# A helical minibinder against molybdenum cofactor biosynthesis protein B

The binder covers a largely nonpolar surface of *Bacillus cereus* molybdenum cofactor biosynthesis protein B, formed by helices and an adjoining loop and bordered by charged side chains. All structures and effects on binding described here are computational predictions, plausible but unmeasured.

Target sequence: MSVTEHKKQAPKEVRCKIVTISDTRTEETDKSGQLLHELLKEAGHKVTSYEIVKDDKESIQQAVLAGYHKEDVDVVLTNGGTGITKRDVTIEAVSALLDKEIVGFGELFRMISYLEDIGSSAMLSRAIGGTIGRKVVFSMPGSSGAVRLAMNKLILPELGHITFELHRQ

Starting binder sequence: GEESEAERERRRTLAEMRRARSEMRRLWAELVRAIGEGASRAEAERRFEAALEKFRIYLRALMRLIQ

The predicted pose of the binder on its target:
């Protein structure tokens, strides 16, 4: 594949669904969801779907699958519900949906969170990435600090390349 | 006959993915140990960036292999 063909076929704009997982937030109070919108826009990407769902396995799974089924969504980004309490079920919910897990995403997220944000408490922070068909899902904690770190260090630098590779076939 | 170019490329990509994943995990373990032994912030950040580089190689190779 030529460099010209590669550039023409690489997505300039990745179309994303944001899912905020919270029992209490509204669109107006969803600071981490708002930050996801802004970071995606600044990187040249588009938010084509957004919803807030409760900390409930079935609600989370329905929101992720709705994104997977939308023709105008390439990537689903969830935030919230990733701690270790009884109500924190996002990792289990999303993991059950993945065809392939992106091994190492959660480990790197915990380390950068440790180094740059919350110190030793980072060992309790969970995150997961993986594929469903030709689409990618990333789940991260629901704080603005966590969103900024996951997006800037792990997700945004690779987002265009990931979707290009998945859509090439 | 001989292995096709496509087959060679896929085999190379699989090997690349496996090496990068293994290197990432090793660097992660070394970083965790270094922090436990009192590594400076600068040393920890350098080791993190090394692991992140291998993660990116692994991720790109993995995406090329998923059909």
């Amino acid at each position: 594949m030529s460099v010209t063909e590669h550039k023409k076929q690489a997505p300039k704009e990745v179309r994303c669904k944001i899912v905020t997982i919270s029992d209490t937030r509204t669109e107006e109070t969803d600071k981490s969801g708002q930050l996801l919108h802004e970071l995606l826009k600044e990187a040249g990407h588009k938010v084509t779907s957004y919803e807030i769902v409760k900390d409930d396995k079935e609600s989370i799974q329905q929101a992720v699958l709705a994104g997977y089924h939308k023709e105008d969504v390439d990537v689903v980004l969830t935030n919230g519900g990733t701690g270790i309490t009884k109500r924190d079920v996002t990792i289990e919910a999303v993991s059950a949906l993945l065809d392939k897990e992106i091994v190492g995403f959660g480990e790197l997220f915990r380390m950068i969170s440790y180094l740059e944000d919350i110190g030793s408490s980072a060992m309790l922070s969970r995150a997961i990435g993986g594929t469903i068909g030709r689409k990618v899902v990333f789940s991260m904690p629901g704080s603005s600090g966590a969103v900024r770190l996951a997006m800037n260090k792990l997700i945004l630098p690779e987002l265009g390349h990931i979707t290009f590779e998945l859509h090439r076939q | 006959g001989e292995e096709s170019e496509a087959e060679r490329e896929r085999r190379r990509t699989l090997a690349e993915m496996r090496r990068a994943r293994s290197e990432m995990r090793r660097l992660w373990a070394e970083l965790v140990r270094a922090i436990g032994e009192g590594a400076s912030r600068a040393e920890a950040e350098r080791r993190f960036e090394a692991a992140l580089e291998k993660f990116r190689i692994y991720l790109r190779a993995l995406m090329r292999l998923i059909q």

The 67-residue binder lays its second helix across this surface, with support from its first. Target residues named below are numbered 100 or higher, and lower numbers belong to the binder. Each variant is made from, and compared with, the best design so far, called the current lead.

## The central patch and its flanks

The first variant combines Phe55Trp and Met63Ala. Phe55 lies against target Ile102, Gly104, Phe105 and Leu108, while Met63 reaches Ile102, Thr131, Ile162, Glu165 and Leu166. Predicted affinity rises sharply, and both mutations are kept. Trp55 retains the old contacts, adds Leu154 and hydrogen bonds to the Val103 backbone; Ala63 touches only Ile162 and Glu165. The larger indole ring, with its NH donor, plausibly suits a nonpolar patch edged by backbone, although either mutation could contribute.

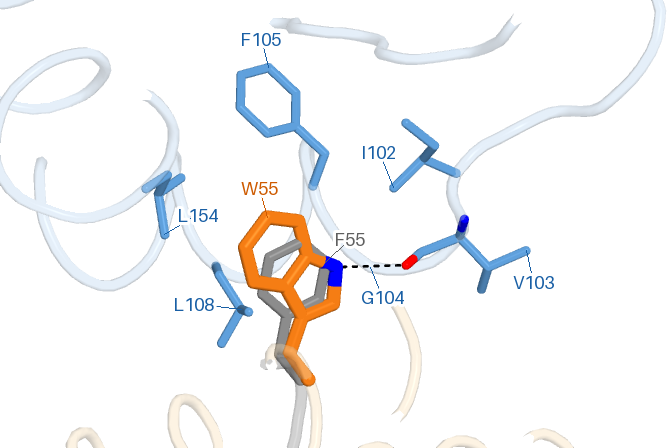
Phe55Trp beside target Ile102, Val103, Phe105, Leu108 and Leu154, with the old side chain gray, the new one orange and target residues blue. These views use one predicted model apiece and draw its polar contacts as dashes; a bond that most other predictions lack is treated as absent in the text.

Trp28Leu and Gln67Trp come next. Trp28 rests on target Glu107, Leu108 and Met111, and the terminal Gln67 meets Gln169. Predicted affinity rises, making this the current lead. Leu28 keeps only Leu108 and binder Ile35 leaves Met111, while Trp67 touches Arg134 as well as Gln169. Added burial at the terminus may outweigh the losses, but the two mutations are not separated.

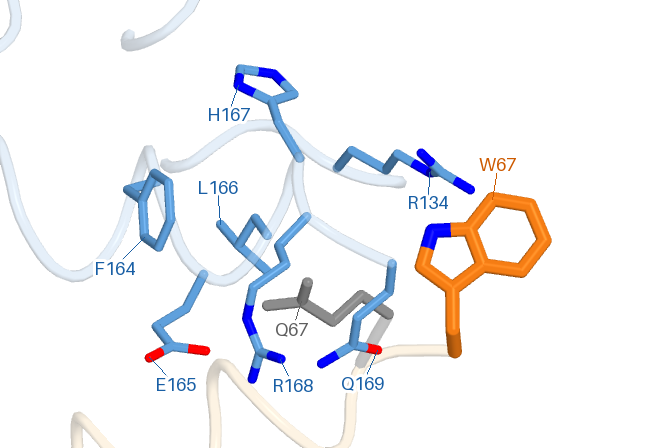
Gln67Trp near target Arg134, Leu166 and Gln169.

Tyr58His is paired with Leu59Trp. Tyr58 covers target Ile102 and Val103 and hydrogen bonds to the backbone of Glu101 and Val103; Leu59 sits among Ile102, Glu158 and Ile162. The result is a large fall in predicted affinity. His58 only grazes Val103, whereas Trp59 keeps the leucine's partners and adds a hydrogen bond to Glu158. Histidine is probably too short to replace tyrosine along the loop, and the bulk at 59 may also shift the helix.

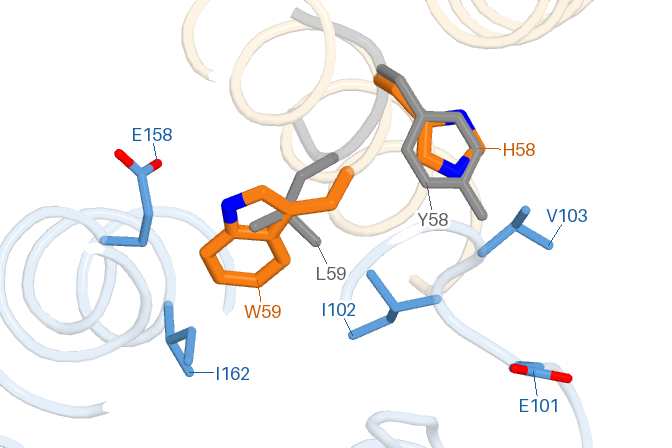
Tyr58His and Leu59Trp with target Glu101, Ile102, Val103, Glu158 and Ile162.

Trp55Val and Tyr58Ile replace the aromatic residues that contact target Ile102 and bond to the Val103 backbone. Predicted affinity falls steeply. The binder can no longer be placed reliably, so new contacts cannot be assigned. Both replacements are smaller, lack side-chain hydrogen bonding groups and branch close to the helix backbone, any of which could matter.

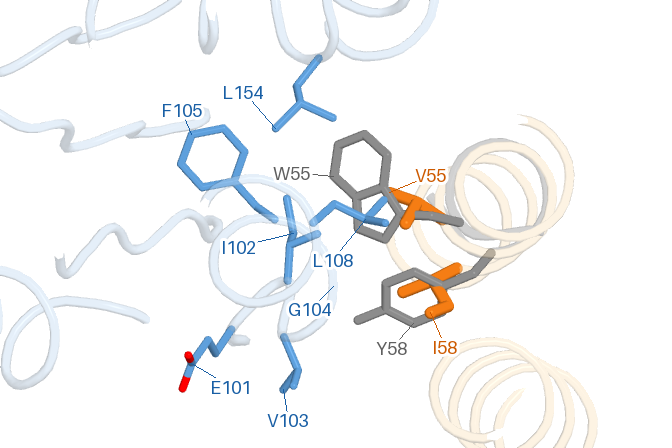
Trp55Val and Tyr58Ile with target Glu101 through Phe105, Leu108 and Leu154.

In the next variant, Tyr58Gln changes the same loop-binding tyrosine, and Ala63Leu enlarges a residue facing target Ile162, Glu165 and Leu166. Predicted affinity drops far below that of the current lead, and no dependable binding arrangement emerges. Flexible glutamine may be a poor substitute for the ring, or leucine may crowd its site.

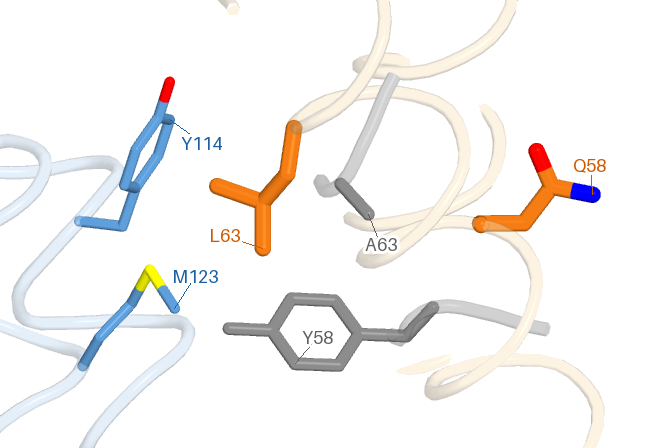
Tyr58Gln and Ala63Leu, with the old binder laid onto the new pose, and target Tyr114 and Met123.

## The helical face and the binder's terminus

Phe48Trp and Glu49Trp alter adjacent positions. Phe48 lies on target Leu108, Met111, Ile112 and Leu115, while Glu49 only brushes Lys153. Predicted affinity is essentially unchanged, and the current lead stays. Trp48 bonds to the Leu108 backbone and trades Leu115 for Lys153 and Leu154; Trp49 remains marginal. The site appears to accept a larger ring without rewarding it.

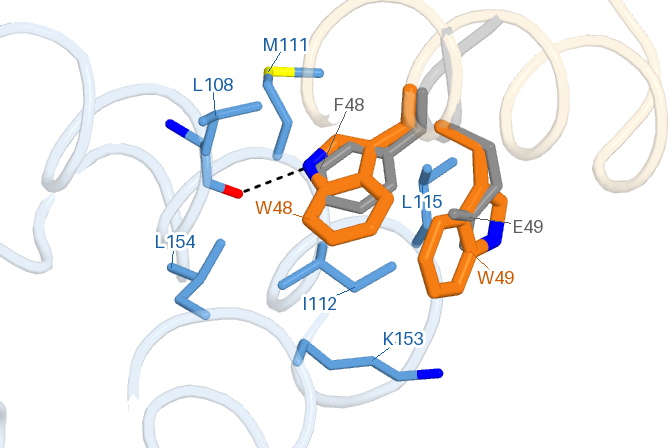
Phe48Trp and Glu49Trp with target Leu108, Met111, Ile112, Leu115, Lys153 and Leu154.

Glu45Met accompanies Phe48Tyr. Glu45 sits near the like-charged target Glu116, and Phe48 occupies the nonpolar site just described. This pair raises predicted affinity and is carried forward. Met45 settles against Ile112, Leu115 and Glu116, while Tyr48 preserves the ring contacts and adds a hydrogen bond to the Leu108 backbone. Exchanging charge repulsion for nonpolar contact is a likely benefit, and the hydroxyl may also help.

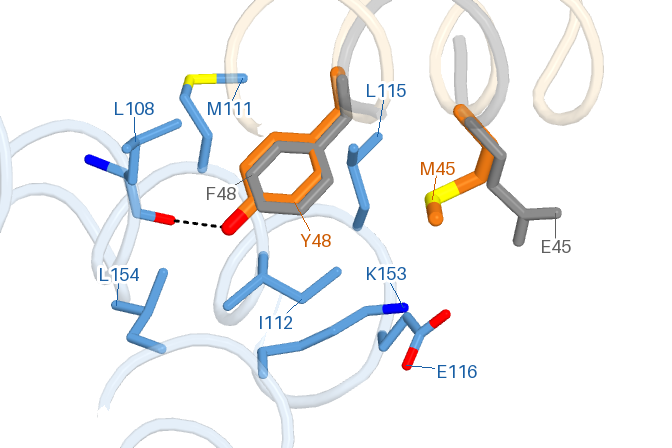
Glu45Met and Phe48Tyr with target Leu108, Met111, Ile112, Leu115 and Glu116.

Leu52Ile and Trp67Tyr follow. Leu52 lightly touches target Leu108, Lys153 and Leu154, and Trp67 now contacts only Gln169. Predicted affinity holds level, so neither is adopted. Ile52 fits more closely against Leu108 and Leu154, and Tyr67 reaches Arg134 and bonds to the backbone of Arg168 and Gln169. The extra contacts bring no evident gain, perhaps partly because chain ends tend to be mobile.

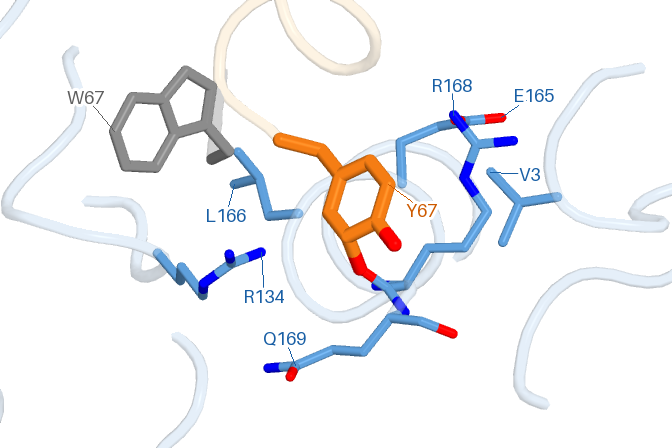
Trp67Tyr near target Arg134, Arg168 and Gln169.

## The aromatic sites and the charged rim

Tyr48Phe removes the hydroxyl from the residue bonded to target Leu108, while Arg60Tyr replaces a residue that forms a salt bridge with Glu158 and touches His161. Predicted affinity falls. Phe48 loses the backbone bond and Leu115, and Tyr60 keeps His161 but offers Glu158 only a neutral hydrogen bond. Binder Glu49 and Arg56 also lose their links to Lys153. Weaker charge pairing along the rim is a plausible cause.

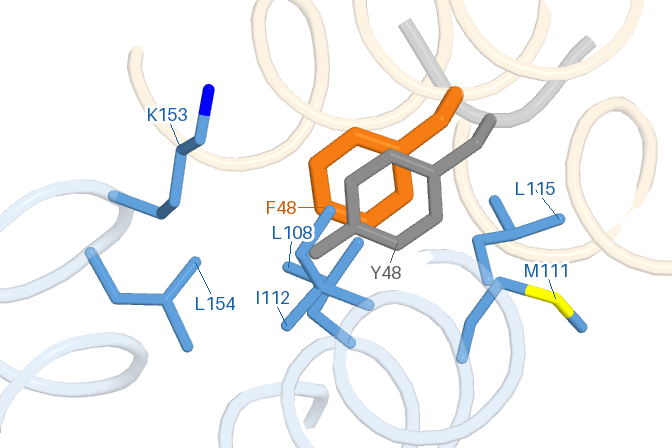
Tyr48Phe with target Leu108, Met111, Ile112 and Leu115.

Another variant joins Leu28Tyr to Trp55Phe. Leu28 touches target Leu108, and Trp55 fills the central patch while bonding to Val103. Here predicted affinity falls, even though Tyr28 gains Met111 and a bond to the Glu107 backbone. Phe55 gives up Gly104, Leu154 and the Val103 bond, and binder Tyr58 and Leu62 lose nearby contacts. The smaller ring seems to loosen the hold on the target loop.

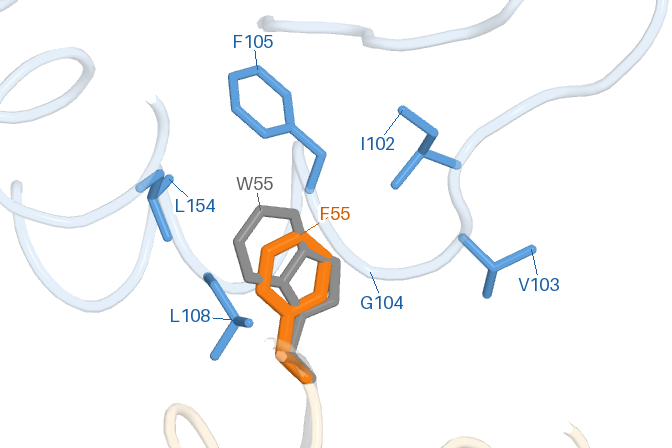
Trp55Phe with target Ile102 through Phe105, Leu108 and Leu154.

Tyr48Trp is combined with Arg56Ile. Tyr48 spans the target helix from Leu108 to Leu115; Arg56 pairs with Glu158 and bonds to the Lys153 backbone. There is no appreciable change in predicted affinity, and the current lead is retained. Trp48 keeps the Leu108 bond and again exchanges Leu115 for Lys153 and Leu154, while Ile56 simply leans on Glu158. The arginine's polar interactions are apparently dispensable here, unless the larger ring compensates.

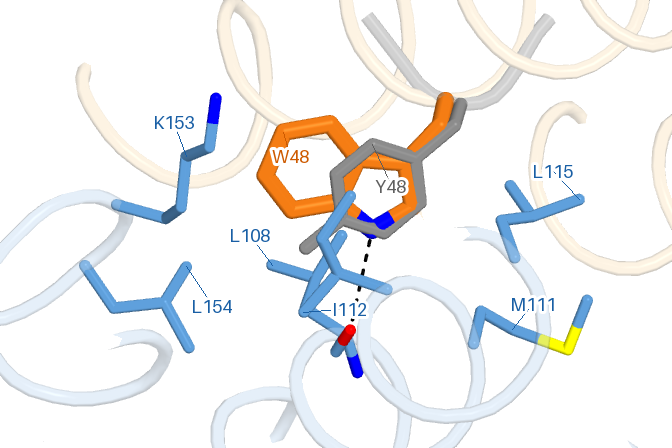
Tyr48Trp with target Leu108, Met111, Ile112, Lys153 and Leu154.

Tyr48Asp and Arg60His change the ring on the target's nonpolar helix and the arginine beside Glu158 and His161. Predicted affinity falls sharply, and the binder's placement becomes uncertain. Burying a short, charged aspartate among nonpolar side chains is probably costly, and mostly neutral histidine is unlikely to sustain the salt bridge.

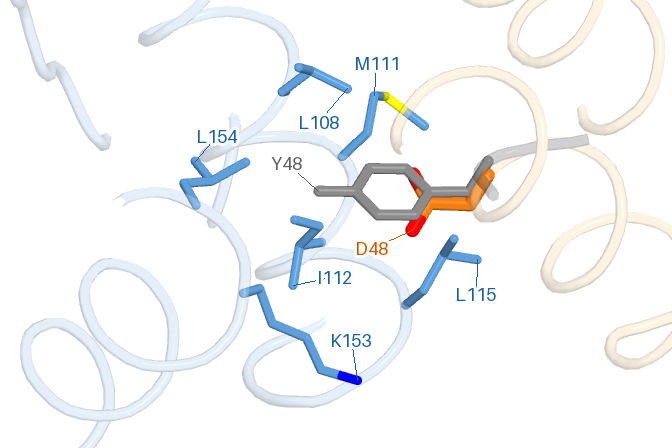
Tyr48Asp with target Leu108, Met111, Ile112 and Leu115.

Glu37Arg alters a residue with no consistent target contact, while Arg56Gly removes the side chain linked to Lys153 and Glu158. The variant shows a fall in predicted affinity. Arg37 finds no stable partner, Gly56 scarcely reaches Glu158, and binder Met45 and Tyr48 lose Leu115. Since isoleucine is tolerated at 56 in the earlier pair, lost bulk or glycine's tendency to destabilize helices may matter more than lost charge.

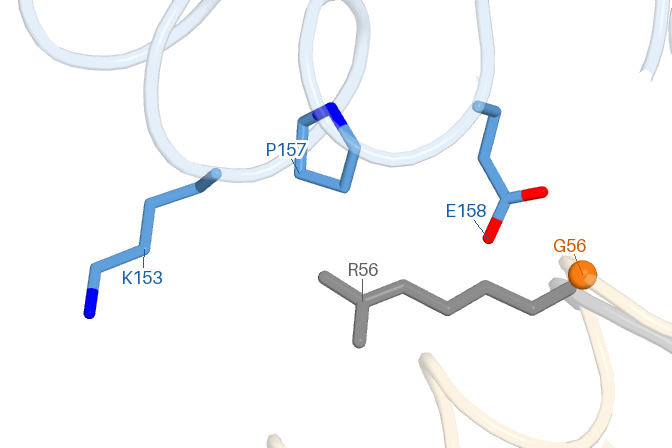
Arg56Gly beside target Lys153, Pro157 and Glu158.

Trp55Phe is next tested with Leu59Phe. Trp55 bridges the target loop and Leu154, and Leu59 contacts Ile102, Glu158 and Ile162. Predicted affinity falls. Phe59 adds target Phe138 and Phe55 keeps Leu154, but the Gly104 contact and Val103 bond disappear. As in the other Trp55Phe variant, binder Tyr58 loses its Glu101 bond and Leu62 leaves Lys100 and Ile102. This repeated pattern suggests that tryptophan helps seat its neighbors.

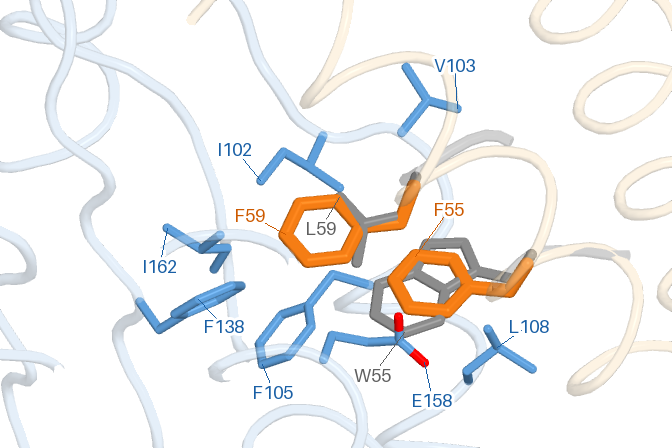
Trp55Phe and Leu59Phe with target Ile102, Phe105, Leu108, Phe138, Glu158 and Ile162.

Tyr48Phe returns alongside Glu49Asp. In the current lead, Tyr48 bonds to the target Leu108 backbone and Glu49 forms a salt bridge with Lys153. Predicted affinity stays about the same, and the pair is not kept. Phe48 preserves the nonpolar contacts without the bond, and Asp49 has no lasting partner. Neither polar interaction seems essential, which points indirectly to Glu45Met in the earlier rise and to Arg60Tyr in the earlier fall.

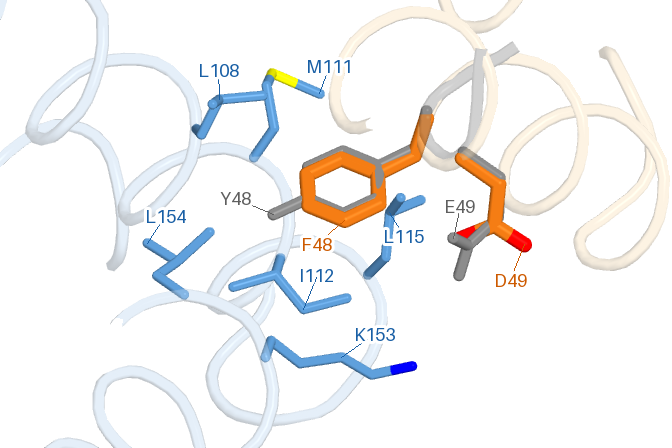
Tyr48Phe and Glu49Asp with target Leu108, Met111, Ile112, Leu115 and Lys153.

Trp55Val and Arg64Leu replace the indole in the central patch and an arginine resting against target Glu165. A steep fall in predicted affinity follows, with no trustworthy model of the complex. Both variants containing Val55 behave this way, suggesting that valine is too small for the patch, although it is never tested alone.

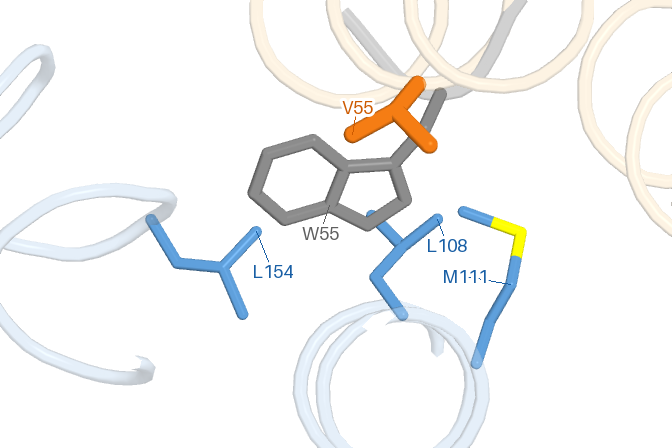
Trp55Val, with the old binder laid onto the new pose, and target Leu108, Met111 and Leu154.

## The complete interface

The best design carries Trp28Leu, Glu45Met, Phe48Tyr, Phe55Trp, Met63Ala and Gln67Trp. Its predicted affinity is far above that of the starting binder, and its interface is modelled with confidence.

Final binder sequence: GEESEAERERRRTLAEMRRARSEMRRLLAELVRAIGEGASRAEAMRRYEAALEKWRIYLRALARLIW

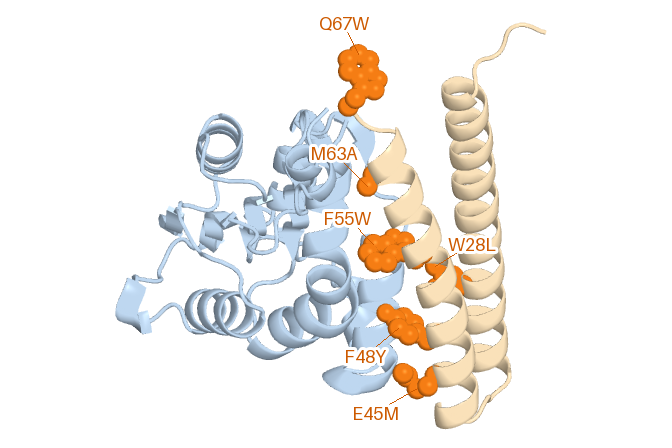
The final complex, with the target pale blue, the binder pale orange and side chains that differ from the start as orange spheres.

Because mutations come in pairs, preferences at single positions remain inferences. The predictions favor tryptophan at binder position 55 and tyrosine at 58, rings that cover the target around Ile102 while hydrogen bonding to its backbone. At 48 they favor an aromatic side chain against Leu108, Met111 and Ile112, with phenylalanine, tyrosine and tryptophan all accommodated. Around these, they favor nonpolar methionine at 45, leucine at 59, a small residue at 63 and arginine at 60 opposite target Glu158. Positions 49, 52 and 67 appear more permissive.

The predictions disfavor shrinking the rings at 55 or 58, placing an acid at 48 or next to target Glu116, and introducing glycine at 56. Aromatic residues at 59 appear only in variants with lower predicted affinity, so their extra contacts are no sufficient reason to adopt them.